Interviewer: What is the target?

Designer: It is a predicted nuclease of the RNase H fold, in the HicB family, from Hyphomicrobiales. The sequence may cover just one domain.

Interviewer: The binder is a 78-residue minibinder.

The target sequence is: MTVTYTIHLRPEPEGGFTVLVPALPEVVSYGETREEAVEHGREAIQAVLEYYDAEGIARPEDVVPLVERVTVAA

The starting binder is: SEALRKGRLRIRFKSPGKYRIFVIDPLDLEDYREIEVEVPAENLGQDVYVEVPKRFAILVVDEDGKPARAEIEYRRLN

Backbone model:
């Protein structure tokens, strides 16, 4: 049985990606490549969900943000 | 740690209180470092810095062990 959570991959100026999890905003991870970032994010989410289960805290529902681009005068 | 990819998190709390920050090895949950932070109301918006290894998970909880809201930004050192 599996569960899915949305992640954000934020590119860093020095390279790599910060991993943020909308449904678990207290969780952060990092990877040097996109593939590594996804792997580390998966591991971090699993670790935190195990904490939730152990503490009797209900797992949150996934949060899928809407993303928009806007253009402004420069 | 002396790894070139050592990072630093900037953590900013939204509410006063006592918090615990766990820096966890995601492959071994019993291998963790805990940092205790007390945030009085006059210090809201002040940054807490935590150095992290290349592979990590972060968990921020209040003193009751419940997940706590904080803004977290990662910055790679060097």
């Amino acid at each position: 049985m599996t569960v899915t959570y949305t992640i954000h991959l934020r590119p860093e100026p020095e390279g790599g990606f910060t991993v943020l999890v909308p449904a678990l905003p207290e969780v952060v991870s990092y990877g040097e490549t996109r593939e590594e970032a996804v792997e580390h994010g998966r591991e971090a989410i699993q670790a935190v969900l195990e904490y939730y289960d152990a503490e009797g805290i209900a797992r949150p529902e996934d949060v899928v943000p809407l993303v928009e681009r806007v253009t402004v005068a420069a | 740690s002396e790894a070139l990819r050592k990072g630093r998190l900037r953590i900013r709390f939204k509410s006063p209180g006592k918090y615990r920050i766990f820096v966890i090895d995601p492959l071994d949950l019993e291998d963790y470092r805990e940092i205790e932070v007390e945030v009085p109301a006059e210090n809201l918006g002040q940054d807490v810095y935590v150095e992290v290894p290349k592979r990590f998970a972060i968990l921020v909880v209040d003193e009751d062990g419940k997940p706590a809201r904080a803004e977290i930004e990662y910055r790679r050192l060097n």

Where do they meet?

Designer: The target offers a helical face, including H40, E43, A44, A47 and Y51, beside a strand and loops bearing E26, V28, Y30 and E32. The site mixes nonpolar patches with acidic side chains. All structures and outcomes here are computed predictions, with no experimental check behind them.

Interviewer: Each candidate makes substitutions in the baseline, the best binder so far. Would you tag G45N as better, worse or a tie?

Designer: A predicted tie. Binder position 45 lies in a loop and makes no lasting contact with the target as either glycine or asparagine. The baseline stays.

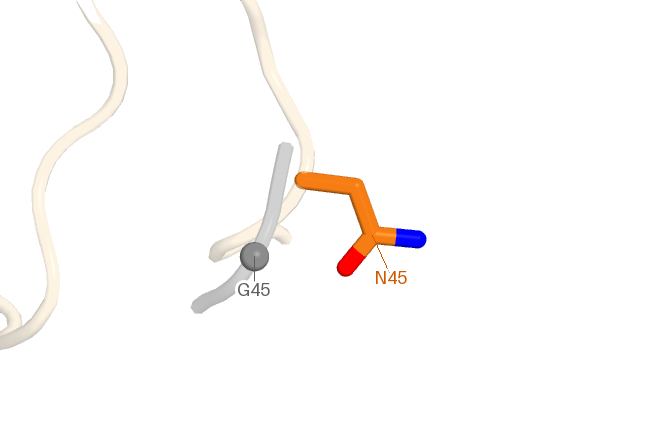
G45N, with no target residue near enough to draw; close-ups show the old side chain in gray, the new in orange and target residues in blue. Dashes in these pictures mark polar contacts in a single prediction; the discussion ignores those that don't recur across predictions.

Interviewer: Does F56V undermine what the baseline does well?

Designer: Yes, it is predicted to bind worse. The binder's loop residue F56 rests against target V28 and S29, and with valine the complex cannot be placed reliably. Valine is still nonpolar, but probably too short to cover the same surface. F56 stays.

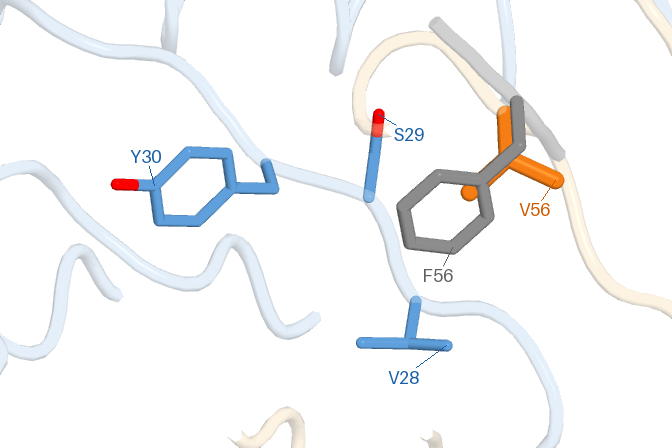
F56V beside target V28, S29 and Y30.

Interviewer: Is P40S+A70V+Y74F affinity-enhancing, affinity-reducing or neutral?

Designer: Affinity-enhancing in the prediction, so it becomes the baseline. Binder loop position 40 has no stable target contact either way. In the binder's sixth strand, A70 grazes target P25, whereas V70 grazes target E26. F74 lies against target T18 and Y30 as the tyrosine did, so the hydroxyl seems dispensable. With all three arriving together, none can take the credit.

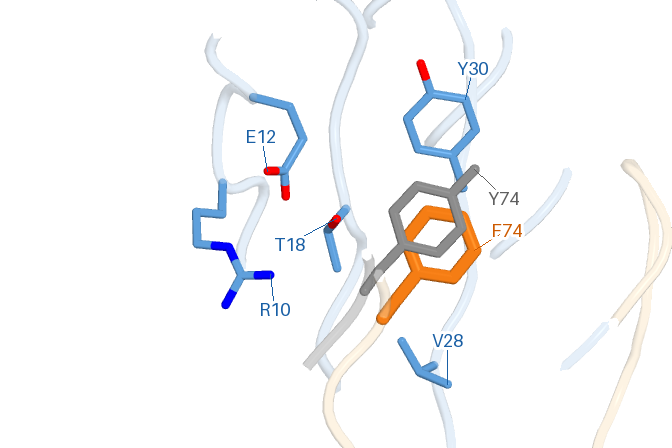
Y74F among target R10, E12, T18, V28 and Y30.

Interviewer: Does R55E compromise binding?

Designer: Yes, predicted binding is severely compromised. The binder's loop residue R55 lies along target H40 and E43 and forms a salt bridge with the latter. Glutamate leaves no dependable model of the complex. It removes the bridge and would bring negative charge toward an acid, which plausibly explains the loss. R55 is kept.

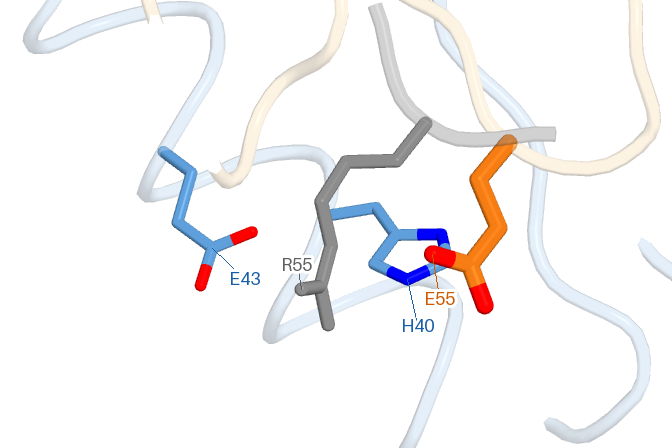
R55E beside target H40 and E43.

Interviewer: Is it fair to say R5N+P26I+K54H outperforms the baseline?

Designer: No, it is predicted to underperform and is dropped. All three are binder loop positions. In the baseline, R5 forms a salt bridge with target E32, K54 forms one with target E36, and P26 sits against target E43. The candidate's placement is too uncertain to read new contacts. Losing positive charge or proline's rigidity could matter, but the effects cannot be separated.

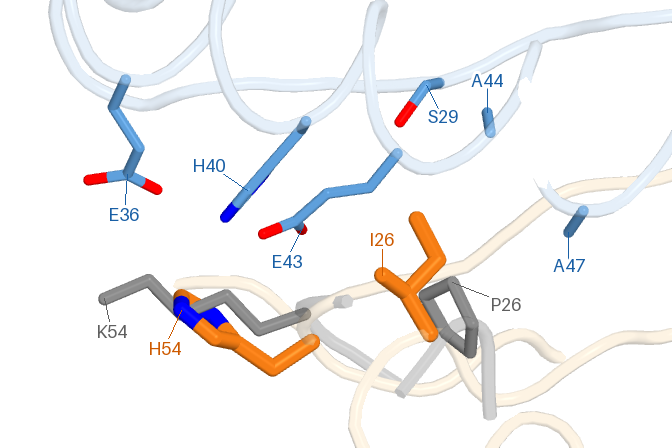
P26I and K54H with target S29, E36, H40, E43, A44 and A47.

Interviewer: How would you tag V61H: better, worse or tie?

Designer: Worse, as modelled. V61, in the binder's fifth strand, leans on the ring of target Y51. With histidine, no trustworthy arrangement emerges. A compact nonpolar side chain probably suits that ring better than a larger, polar one, so valine remains.

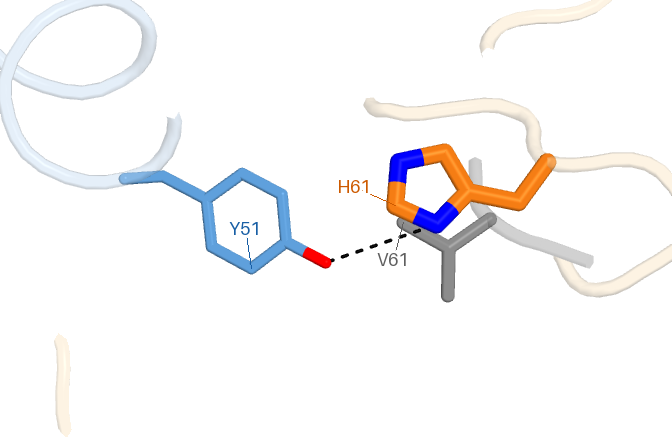
V61H next to target Y51.

Interviewer: Does V60I undercut the baseline?

Designer: No, it builds on it, with better predicted binding, and is carried forward. Neither side chain keeps contact with the target, so contacts don't explain the gain. Position 60 lies between binder L59 and V61, which both touch target Y51. Since strand side chains alternate faces, isoleucine might support that strand from behind, but this is a guess.

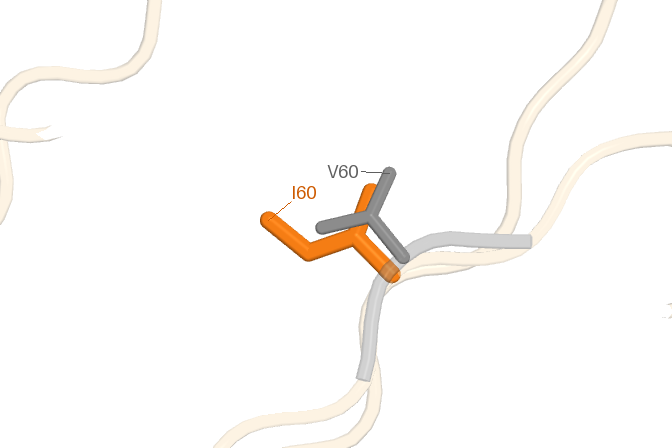
V60I, with no target residue close enough to show.

Interviewer: How do you categorise the effect of V70F on affinity?

Designer: Strongly affinity-reducing, by prediction. In the current baseline, binder V70 sits against target E26, while phenylalanine meets target V28 instead. The interface rearranges. Binder F56 gains a backbone hydrogen bond to target S29 and contact with target Y30, and binder I58 pairs its backbone with target V28. Meanwhile binder L9 leaves target V28, binder L27 leaves target E43, and binder R55 loses a hydrogen bond to target H40. The ring may be too bulky for the original fit, and new hydrogen bonds do not guarantee a better one. V70 stays.

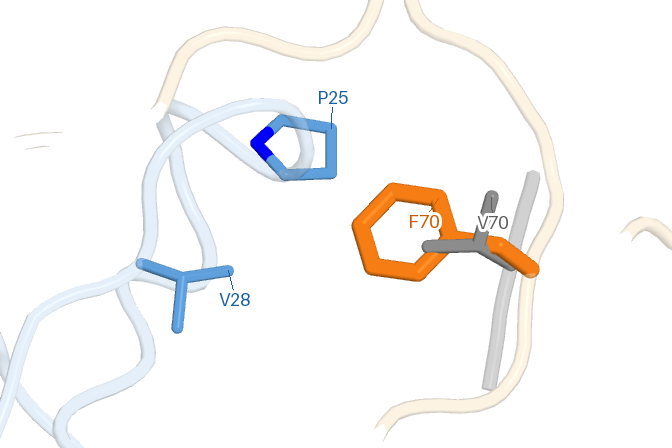
V70F near target P25 and V28, with the old binder laid onto the new pose.

Interviewer: Tell me if G7A compromises binding.

Designer: It does, badly, in the prediction. G7 lies in the binder's first strand without a persistent target contact, yet alanine leaves the binding position unresolved. No lost contact accounts for that. Glycine permits tight spaces and unusual backbone angles, so the binder's own fold may need it. It is retained.

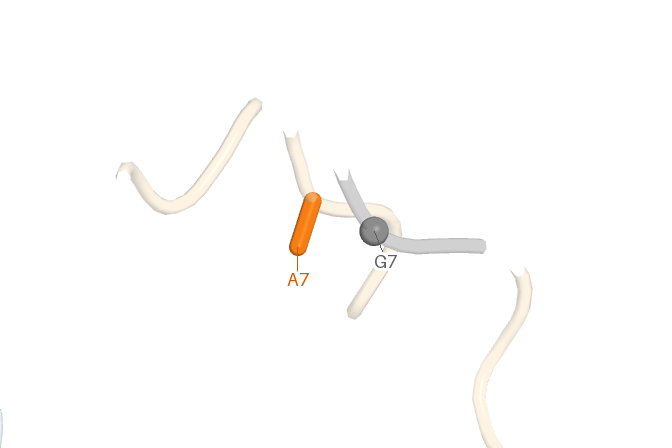
G7A, with no target residue within drawing range.

Interviewer: Does I72M outperform the baseline?

Designer: No, its predicted binding is weaker. In the binder's sixth strand, both isoleucine and methionine touch target E26 and V28, and the candidate even gains a salt bridge from binder R5 to target E32. The contacts therefore offer no explanation. Branched isoleucine may hold the strand more firmly than flexible methionine. The baseline keeps I72.

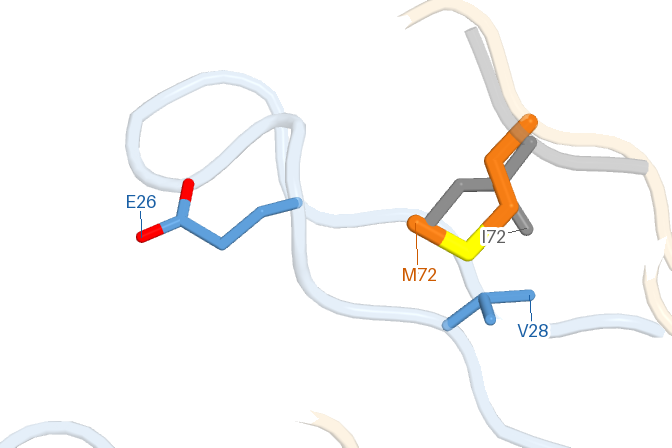
I72M against target E26 and V28.

Interviewer: Better, worse or tie for K54E?

Designer: A computed tie, leaving the baseline unchanged. Here binder K54 only skims target Y30, E32, E36 and H40. Glutamate rests against target H40 but brings a like charge close to target E36. Tolerating that reversal suggests the lysine's charge contributes little, unlike the charge at neighbouring binder position 55.

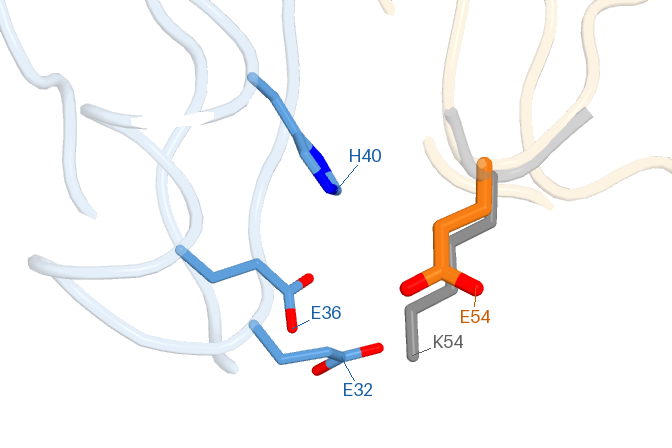
K54E near target E32, E36 and H40.

Interviewer: Does D25N+A41S+K54E undermine the baseline?

Designer: No, it is predicted to keep pace, though it isn't adopted. Binder loop positions 25 and 41 have no regular target contact before or after. Binder E54 again replaces the lysine's glancing contacts and sits near the like charge of target E36, while binder R55 loses its hydrogen bond to target H40. Together these changes make no clear difference.

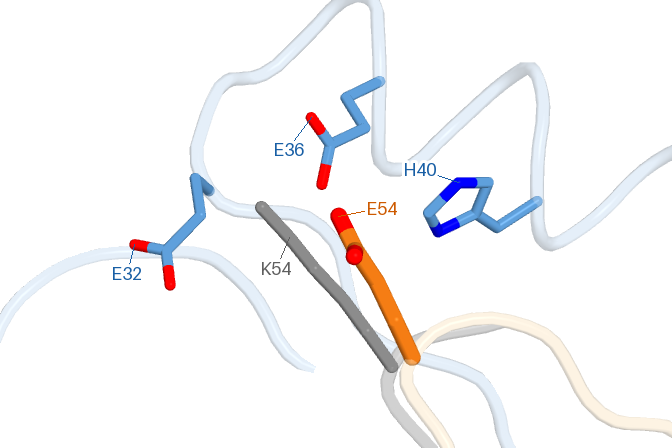
The K54E substitution of this candidate, with target E32, E36 and H40.

Interviewer: Would you class R55Y as enhancing, reducing or neutral for affinity?

Designer: Sharply reducing, according to the prediction. Binder R55 lies against target H40 and E43, hydrogen-bonding to the first and forming a salt bridge with the second. Tyrosine yields no reliable complex. Since it is uncharged, repulsion is unlikely to be the whole story behind R55E. The arginine's own interactions appear to matter, and it stays.

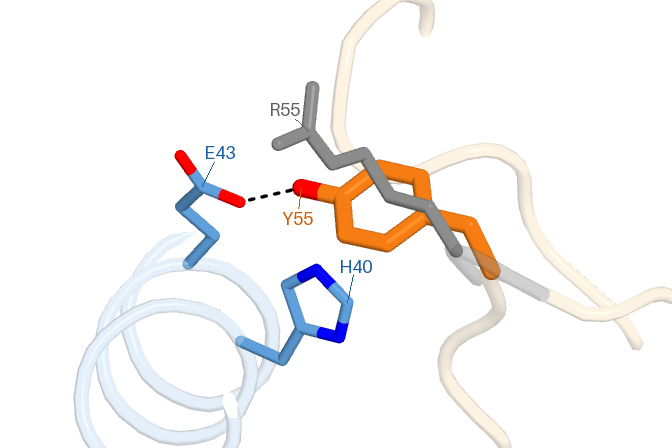
R55Y beside target H40 and E43.

Interviewer: Is binding compromised by K54F?

Designer: No, predicted binding is greatly strengthened, and this becomes the baseline. Where lysine only brushed the surface, binder F54 settles against target Y30 and E32, with a backbone hydrogen bond to target H40. Binder R5 also gains a salt bridge to target E32. That comes despite binder L9 leaving target V28, binder L27 leaving target E43, and binder R55 losing its hydrogen bond to target H40. With lysine and glutamate about equal here, I infer that this spot rewards a broad nonpolar ring more than either charge.

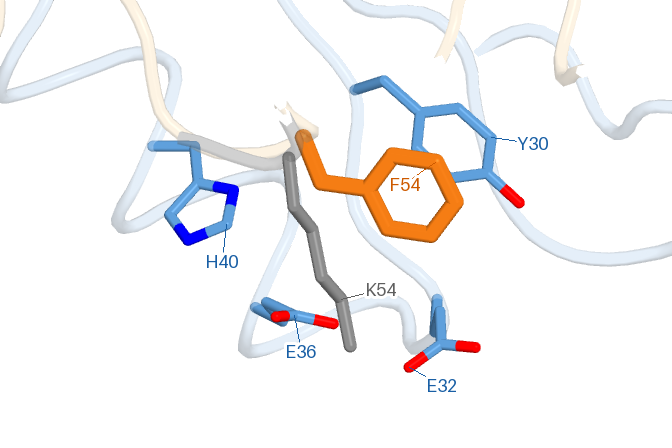
K54F with target Y30, E32, E36 and H40.

Interviewer: Is it true that R55P outperforms this baseline?

Designer: No, it falls far short in the prediction and is set aside. Proline still touches target H40, but the salt bridge to target E43 is gone. Binder F54 also loses its contact with target E32 and its backbone hydrogen bond to target H40, perhaps because proline constrains the loop. Glutamate, tyrosine and proline all lack arginine's positive charge, which fits their shared outcome.

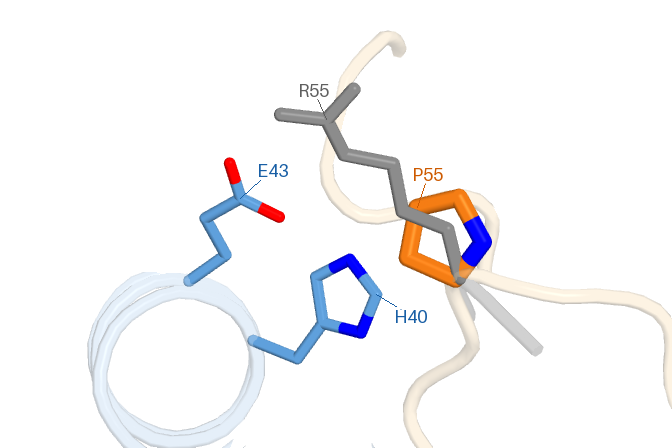
R55P alongside target H40 and E43.

Interviewer: On the present baseline, which tag does G45N get?

Designer: A tie again, as computed. This binder loop position still has no sustained contact with the target in either form, so glycine remains. Unlike binder G7, it seems able to accept a side chain.

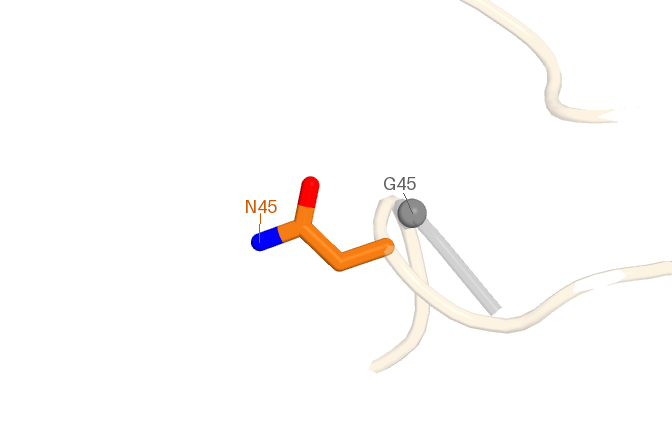
G45N, with no target residue nearby to draw.

Interviewer: Does D25N alone erode what the baseline does well?

Designer: No, predicted binding holds about level. Neither aspartate nor asparagine at this binder loop position engages the target consistently. Removing the negative charge brings no evident benefit, even opposite an acidic site, so D25 stays.

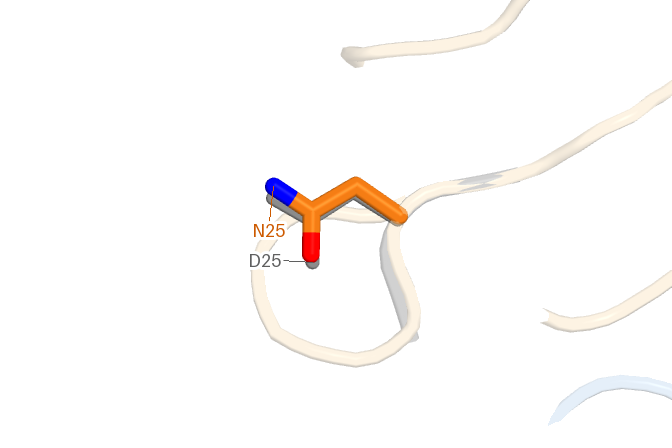
D25N, with no target residue near enough to appear.

Interviewer: Which affinity category fits R76F?

Designer: Affinity-reducing, as predicted. R76, in the binder's sixth strand, touches target E14, hydrogen-bonds to target Y30 and forms a salt bridge with target E32. Phenylalanine lies against target E12, E14 and Y30, and binder L9 regains target V28, but the hydrogen bond and salt bridge disappear. The added packing probably cannot repay those polar interactions, so arginine is kept.

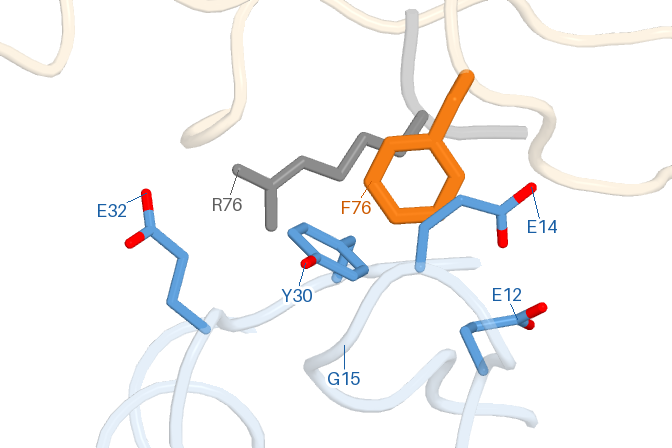
R76F among target E12, E14, G15, Y30 and E32.

Interviewer: Which design comes out best overall?

Designer: The one carrying P40S+K54F+V60I+A70V+Y74F. It is predicted to bind far better than the starting binder, and its interface is modelled with confidence.

Its sequence is: SEALRKGRLRIRFKSPGKYRIFVIDPLDLEDYREIEVEVSAENLGQDVYVEVPFRFAILIVDEDGKPARVEIEFRRLN

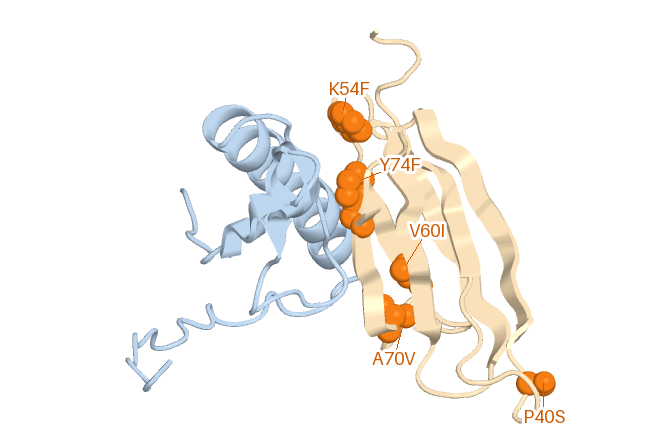
The whole final complex, with the target in pale blue, the binder in pale orange and side chains that differ from the start as orange spheres.

Interviewer: What does this target want from a binder?

Designer: The predictions favor nonpolar packing bordered by well-placed arginines. The binder loop from 54 to 56 is central: a phenylalanine at 54 against target Y30 and E32, an arginine at 55 paired with target E43, and a phenylalanine at 56 over target V28 and S29.

Along the target helix, binder A57 meets target A44, and binder L59 and V61 offer aliphatic side chains to target Y51. In the binder's sixth strand, the predictions favor branched V70 and I72 near target E26 and V28, an aromatic ring at 74 against target Y30, and an arginine at 76 reaching target E32. Binder R5 bridges to target E32 and E36, and binder E73 to target R10, though neither is tested alone. Away from the target, keep binder G7 and I60, while positions 25 and 45 tolerate asparagine.

The predictions argue against giving up the binder's arginines at 55 and 76, shrinking F56, or placing histidine at 61, a bulky ring at 70 or methionine at 72. They favor adding an aromatic ring where a charged side chain only skims the target, as at binder position 54, and keeping arginine where it already holds a firm salt bridge.